The target is a VWFA domain of the human collagen alpha-6(VI) chain.

Target sequence: DVVFLLDMSINGSEENFDYLKGFLEESVSALDIKENCMRVGLVAYSNETKVINSLSMGINKSEVLQHIQNLSPRTGKAYTGAAIKKLRKEVFSARNGSRKNQGVPQIAVLVTHRDSEDNVTKAAVNLRREGVTIFTLGIEGASDTQLEKIASHPAEQYVSKLKTFADLAAHNQTFLKKLRNQI

Starting minibinder sequence: GEYTEEDEEAEERREAIEDRVDAIMDRLFPNIFDEMEAAGASSAEFAELESGYDYIFDLIYAAVEAQL

Computed backbone of the complex, before any changes:
Amino acid sequence: DVVFLLDMSINGSEENFDYLKGFLEESVSALDIKENCMRVGLVAYSNETKVINSLSMGINKSEVLQHIQNLSPRTGKAYTGAAIKKLRKEVFSARNGSRKNQGVPQIAVLVTHRDSEDNVTKAAVNLRREGVTIFTLGIEGASDTQLEKIASHPAEQYVSKLKTFADLAAHNQTFLKKLRNQI
Amino acid sequence: GEYTEEDEEAEERREAIEDRVDAIMDRLFPNIFDEMEAAGASSAEFAELESGYDYIFDLIYAAVEAQL
Repeated sequence: DVVFLLDMSINGSEENFDYLKGFLEESVSALDIKENCMRVGLVAYSNETKVINSLSMGINKSEVLQHIQNLSPRTGKAYTGAAIKKLRKEVFSARNGSRKNQGVPQIAVLVTHRDSEDNVTKAAVNLRREGVTIFTLGIEGASDTQLEKIASHPAEQYVSKLKTFADLAAHNQTFLKKLRNQI
Repeated sequence: GEYTEEDEEAEERREAIEDRVDAIMDRLFPNIFDEMEAAGASSAEFAELESGYDYIFDLIYAAVEAQL
């Protein structure tokens, strides 16, 4: 079970947003998404958090790709701590399609380009306690300190820091290798 | 593994216990991670703190569960 947690507070930059969509499309296309294989959840946030599709709805690759195409940038700020809490409370649950109780690996992938407006540490501690492995993909202004507070340990395995959104395409294969090692 | 009505009830019970334990942990440790950061804690010290925090969570969870 893989959930992408996407910071959509990409104010005014369609080019950066297109790079993000391309990364998501390539990653999702490379995953074996089926009801009994991988399930993919999509969660977008800025000031508020919106579940684009749950894990139970993330069983059809074409539908997940369509949801990615329908993503739009949001104005506002990043409330990453609240978004992580929503992952724990409402996304990584059996009623929404989590297979944790069947022994399926639970993986969250945070993609953010900035530091959060709220505190992320306790939310991340609580999500990891639930047995969720957290990868962080930081771009531009996302600080190493915050990315490391959120991600699972050790940082060299679970934290990636990229200078620009354009670097996402080159990082895709490294990310997929790390993700597959967790499955 | 079909998700059953019994599975839903068990999940709701667990979530209710977790919410109570979360509230207790927040009262006991409102700023623990922030205070460790301000004291200059290393990554290893944060990892130890997290382990201890989770251990206390599990103890309180067991105590709350036993009262039901």

All structures and outcomes here are computed predictions of the interface, not laboratory measurements.

## Trial 1: Y3E, D34N, F57T

In the starting binder, Tyr3 rested against the target's Ala94 and Arg95, Asp34 hydrogen-bonded to its Asn119, and Phe57 lay against its Arg129. Together, Y3E, D34N and F57T lowered predicted affinity. No reliable binding arrangement emerged, so the lost aromatic packing is only a suspected cause.

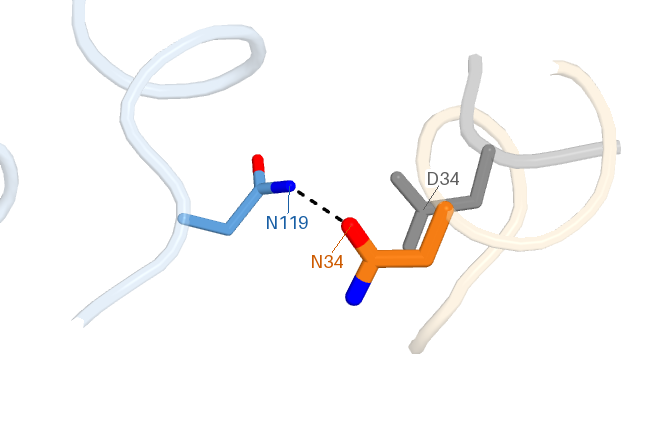
D34N near target Asn119, with the old side chain gray, the new one orange and the target blue. Dashes in these pictures mark polar contacts in a single prediction; some don't hold up in repeat predictions, and the text doesn't count them.

## Trial 2: D22E

Binder Asp22 formed salt bridges with target Arg88, Lys89 and Arg129. With D22E, predicted affinity hardly departed from that of the starting design, which was retained. Glutamate still paired with Arg88 and Lys89, suggesting that the bridge to Arg129 was dispensable.

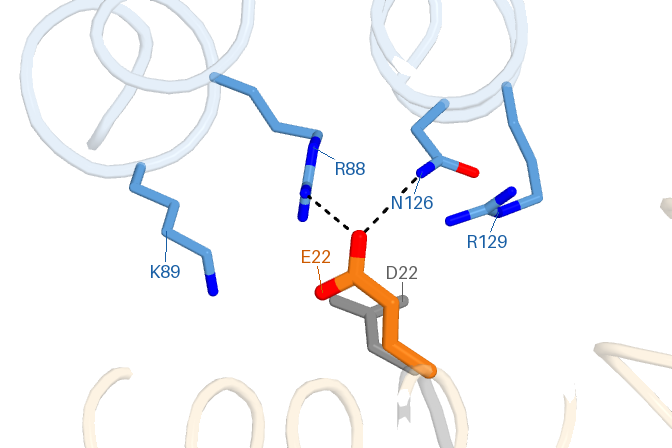
D22E with target Arg88, Lys89, Asn126 and Arg129.

## Trial 3: D19E, E50D, Y53R

Binder Asp19 paired with target Lys89, and binder Glu50 with target Arg128, while Glu50 and its neighbor Tyr53 both touched target Val125. With D19E, E50D and Y53R, modelled binding declined steeply. The binder could not be placed confidently. An arginine may be unwelcome beside this basic surface, but its effect was not isolated.

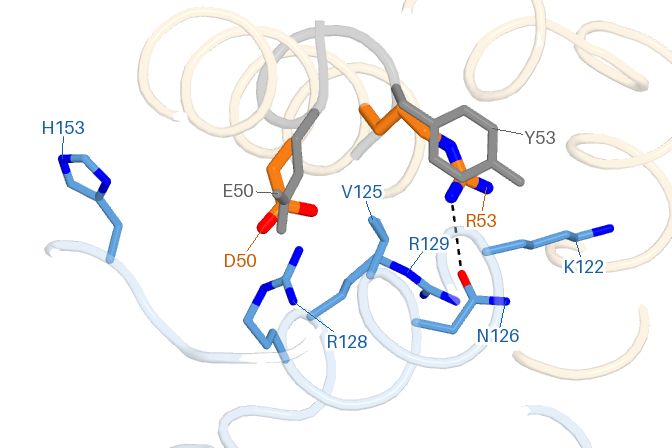
Y53R and E50D with target residues including Lys122, Val125, Arg128 and Arg129.

## Trial 4: E11K, F29M

Binder Glu11 engaged the target's Ser93–Arg95 loop through packing, hydrogen bonds to its backbone and a salt bridge to Arg95. The backbone of binder Phe29 hydrogen-bonded to target Lys122. E11K with F29M was expected to make binding much weaker. The geometry was uncertain, though charge reversal beside Arg95 seems the likelier cause.

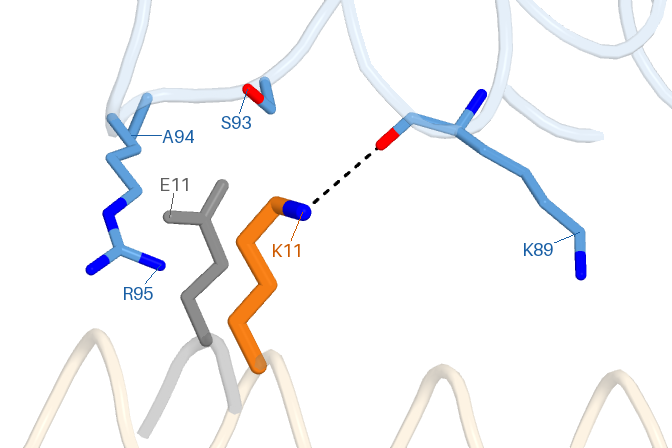
E11K with target Lys89, Ser93, Ala94 and Arg95.

## Trial 5: E37R, E50I

Binder Glu37 paired with target Lys149, and binder Glu50 met target Val125 and Arg128. E37R and E50I sharply lowered computed affinity. There was no dependable pose to inspect, but removing acidic partners from basic target residues is a plausible explanation.

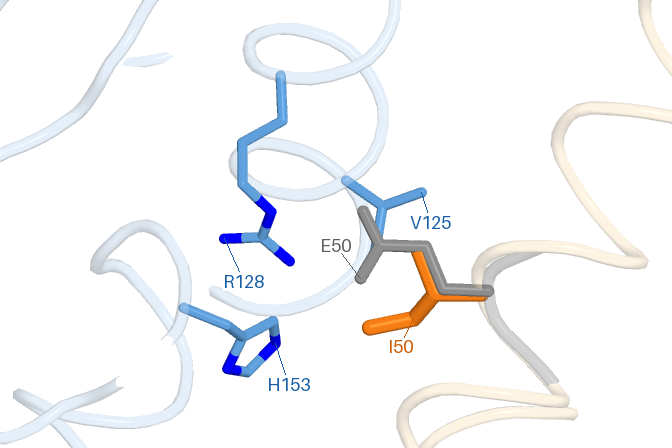
E50I laid onto the earlier design's pose, with target Val125, Arg128 and His153.

## Trial 6: D19W, D22Y, D34S

Binder Asp19 and Asp22 shared target Lys89, with Asp22 also reaching Arg88 and Arg129, and binder Asp34 hydrogen-bonded to target Asn119. For D19W, D22Y and D34S, the prediction was a large decline from the starting design. The complex was poorly defined, perhaps because bulky rings had replaced acids facing a basic patch.

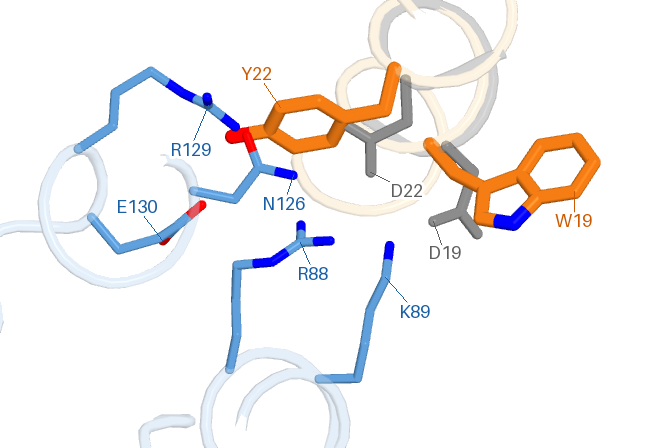
D22Y and D19W laid onto the earlier design's pose, with target residues including Arg88, Lys89 and Arg129.

## Trial 7: D22Y

D22Y alone replaced the binder aspartate that bridged target Arg88, Lys89 and Arg129. The outcome for modelled binding was a decline, leaving the starting design in place. Tyrosine leaned on target Arg88 and Asn126 and hydrogen-bonded to Glu130. Binder Asp58 gained a bridge to Arg129, but binder Glu11 and Asp19 lost theirs to Arg95 and Lys89. Since glutamate had been tolerated, position 22 probably benefits from negative charge.

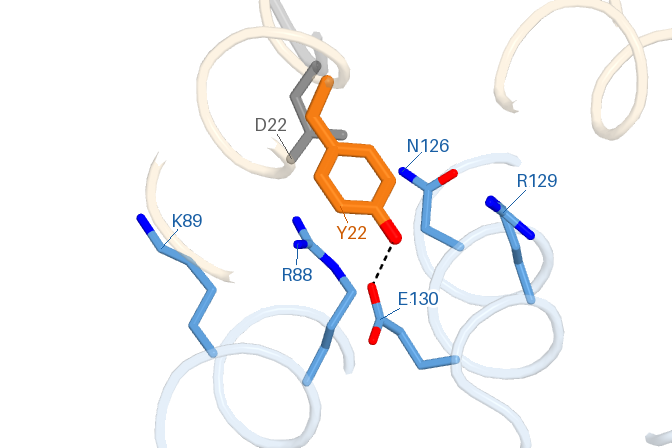
D22Y with target Arg88, Lys89, Asn126, Arg129 and Glu130.

## Trial 8: E11D, D54N

Binder Glu11 held the target's Ser93–Arg95 loop, and binder Asp54 lay against target Arg129 in a salt bridge. E11D with D54N was expected to make binding stronger, and both were carried forward. Asp11 only grazed Ala94 and Arg95, while binder Glu8 took over the Arg95 bridge. Asn54 stayed against Arg129 with a hydrogen bond. Both arginines thus kept partners, though this does not clearly explain the gain or assign it to either mutation.

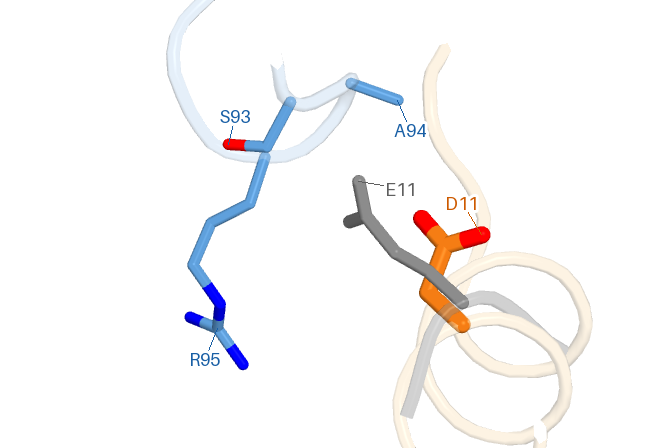
E11D with target Ser93, Ala94 and Arg95.

## Trial 9: F57W

Binder Phe57 rested on target Arg129. F57W raised predicted affinity and was kept. Tryptophan met the same arginine, and its broader ring may cover that side chain better. The gain came despite binder Glu8 losing its bridge to target Arg95.

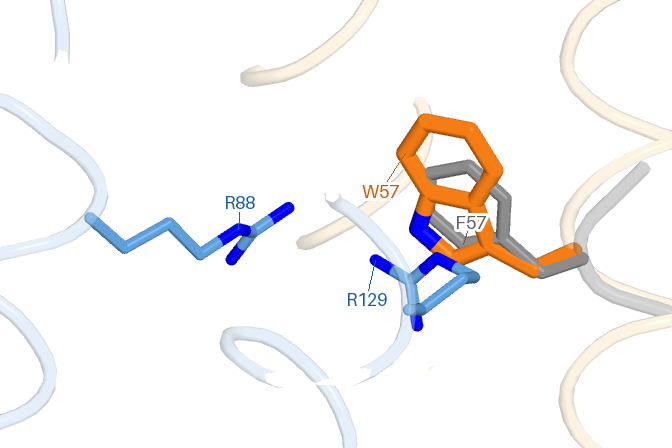
F57W with target Arg88 and Arg129.

## Trial 10: D58L

Binder Asp58 only brushed target Arg129. D58L left computed affinity about level with the best design so far and was not adopted. Leucine made no lasting target contact, suggesting that this peripheral position contributed little.

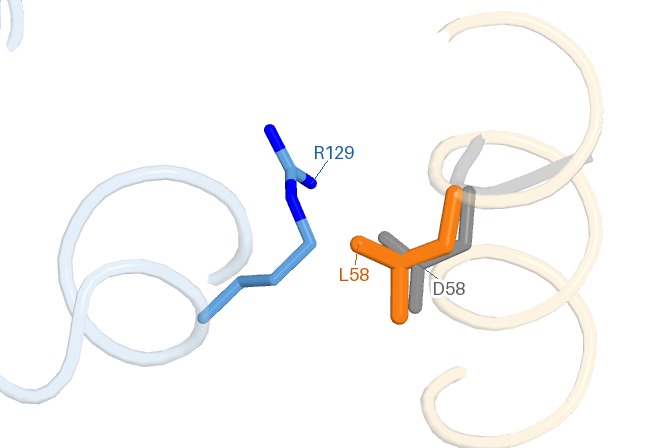
D58L with target Arg129.

## Trial 11: L59S

Leu59, in the binder's third helix, had no regular contact with the target. L59S brought essentially no change in modelled binding and was set aside. Serine did not engage the target either, which probably explains the indifference.

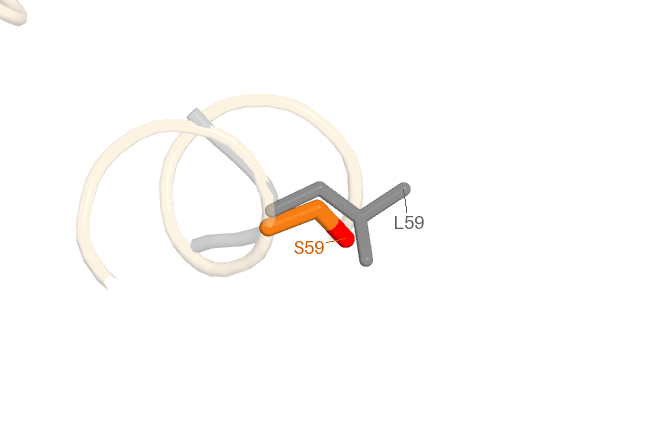
L59S, with no target residue near enough to draw.

## Trial 12: Y3W, W57Q

Binder Tyr3 lay against target Ala94 and Arg95, and binder Trp57 against target Arg129. Y3W with W57Q was predicted to make binding far weaker. Both replacements kept those neighbors, but binder Asn54 lost its hydrogen bond to Arg129. New salt bridges, from binder Glu8 and Asp11 to Arg95 and from binder Asp58 to Arg129, did not compensate. Losing the ring at 57 would fit the threonine and tryptophan results, although Y3W may share the blame.

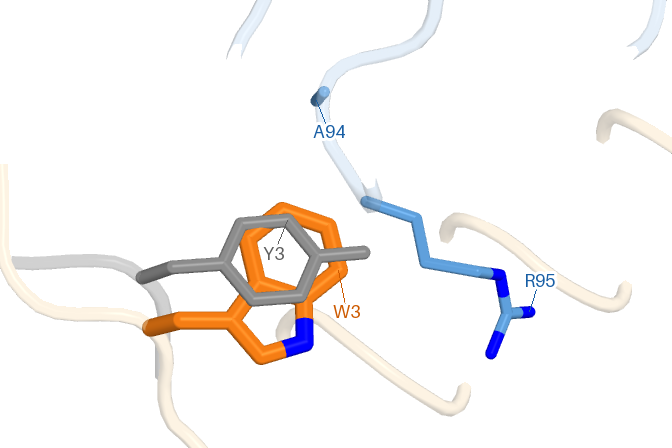
Y3W with target Ala94 and Arg95.

## Trial 13: A10R, F46L, A47I

Binder Ala10, Phe46 and Ala47 all lacked persistent target contacts. A10R, F46L and A47I together raised predicted affinity and were carried forward. Only Ile47 reached the target, settling against His153, while the backbone of binder Pro30 gained a hydrogen bond to target Lys122. The larger side chain at 47 may have extended the interface, but it was not tested alone.

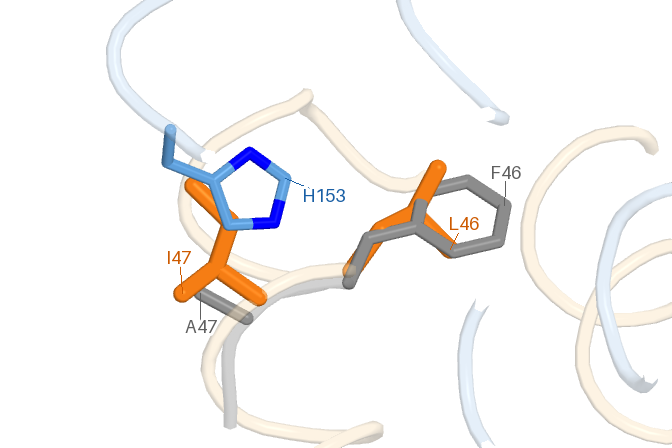
A47I and F46L with target His153.

## Trial 14: E2P, A63K

Neither Glu2, in the binder's opening loop, nor Ala63, in its third helix, consistently touched the target. E2P with A63K gave a predicted improvement over the best design so far, and both were kept. Neither new residue engaged the target, and binder Pro30 lost its hydrogen bond to target Lys122. The contacts do not explain this gain.

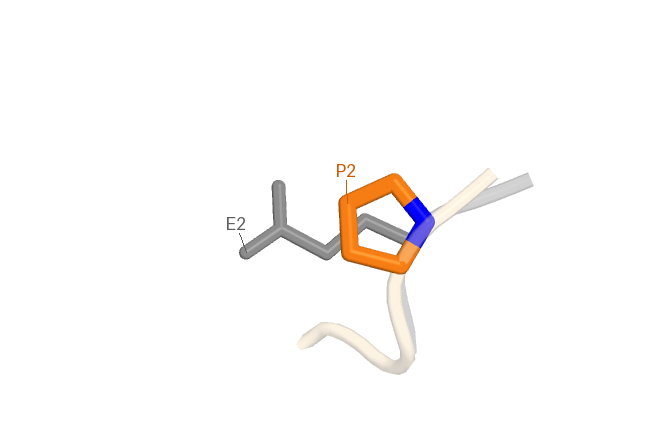
E2P, with no target residue near enough to draw.

## Trial 15: M25E, E37W

Binder Met25 had no stable target partner, whereas binder Glu37 paired with target Lys149. With M25E and E37W, modelled binding fell steeply. Glu25 packed and formed a salt bridge with target Lys122, and Trp37 lay against target Thr145 and Lys149. Meanwhile, binder Tyr53 lost a contact with Lys122, and binder Glu8 lost its intermittent bridge to target Arg95. Both variants lacking Glu37 fared badly, suggesting that its charge matters, though each carried another mutation.

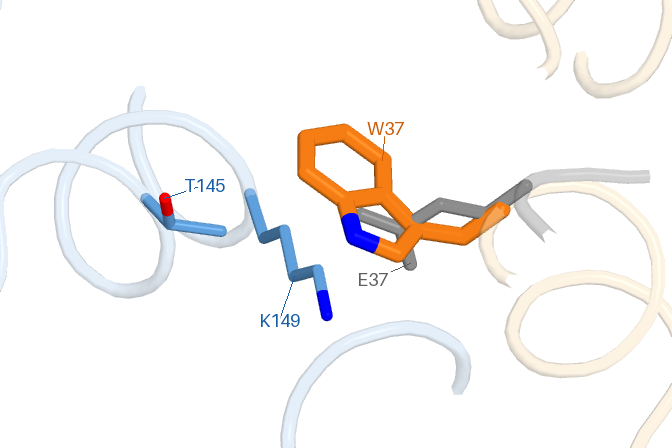
E37W with target Thr145 and Lys149.

## Trial 16: E50V

Binder Glu50 touched the target's Val125, bridged to its Arg128 and by now hydrogen-bonded to its His153. E50V was expected to make binding weaker and was not kept. Valine preserved only the Val125 contact, and binder Glu8 again lost its bridge to target Arg95. Glutamate probably supplies both reach and charge here, consistent with the poor results for combinations containing aspartate or isoleucine.

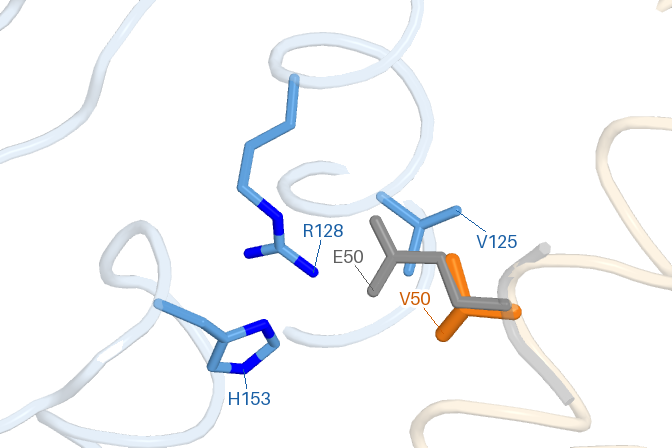
E50V with target Val125, Arg128 and His153.

## What this target wants

The best design overall came from trial 14 and carried E2P, A10R, E11D, F46L, A47I, D54N, F57W and A63K. It was predicted to bind far better than the start, with a confidently modelled interface.

Final sequence: GPYTEEDEERDERREAIEDRVDAIMDRLFPNIFDEMEAAGASSAELIELESGYNYIWDLIYAKVEAQL

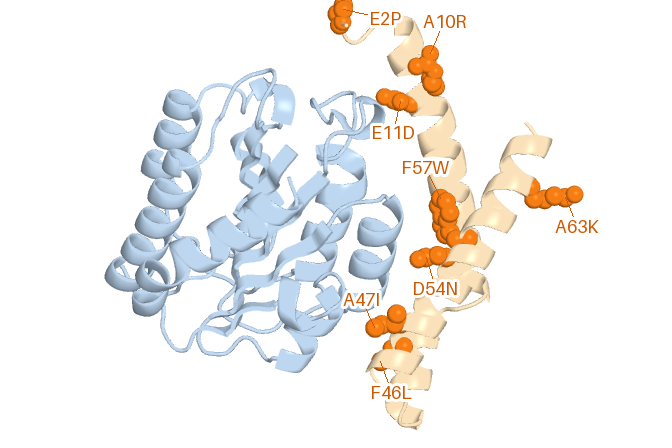
The final complex, with the target pale blue, the binder pale orange and the side chains that differ from the start as orange spheres.

The predictions favor acidic side chains facing the target's arginines and lysines. In the final design, binder Glu8 and Glu15 met Arg95, Asp19 met Lys89, Asp22 met Arg88 and Lys89, Asp26 met Lys122, Glu37 met Lys149, and Glu50 met Arg128. The evidence is most direct at 22, where either acid served, and at 50, where glutamate outperformed valine.

They also favor nonpolar packing among those charges: binder Tyr3 against target Ala94 and Arg95, binder Phe33 and Tyr53 around target Val125, and possibly binder Ile47 against target His153. Target Arg129 was best served by tryptophan at binder position 57, alongside a hydrogen bond from neutral Asn54. Binder Asp34 supplied another hydrogen bond, to target Asn119.

The predictions argue against tyrosine at 22 or valine at 50 and, less certainly because mutations came together, against positive charge at 11, 37 or 53, removing the acid at 37, or losing the ring at 57. Added contacts alone were a poor guide, since several variants gained salt bridges yet were predicted to bind more weakly.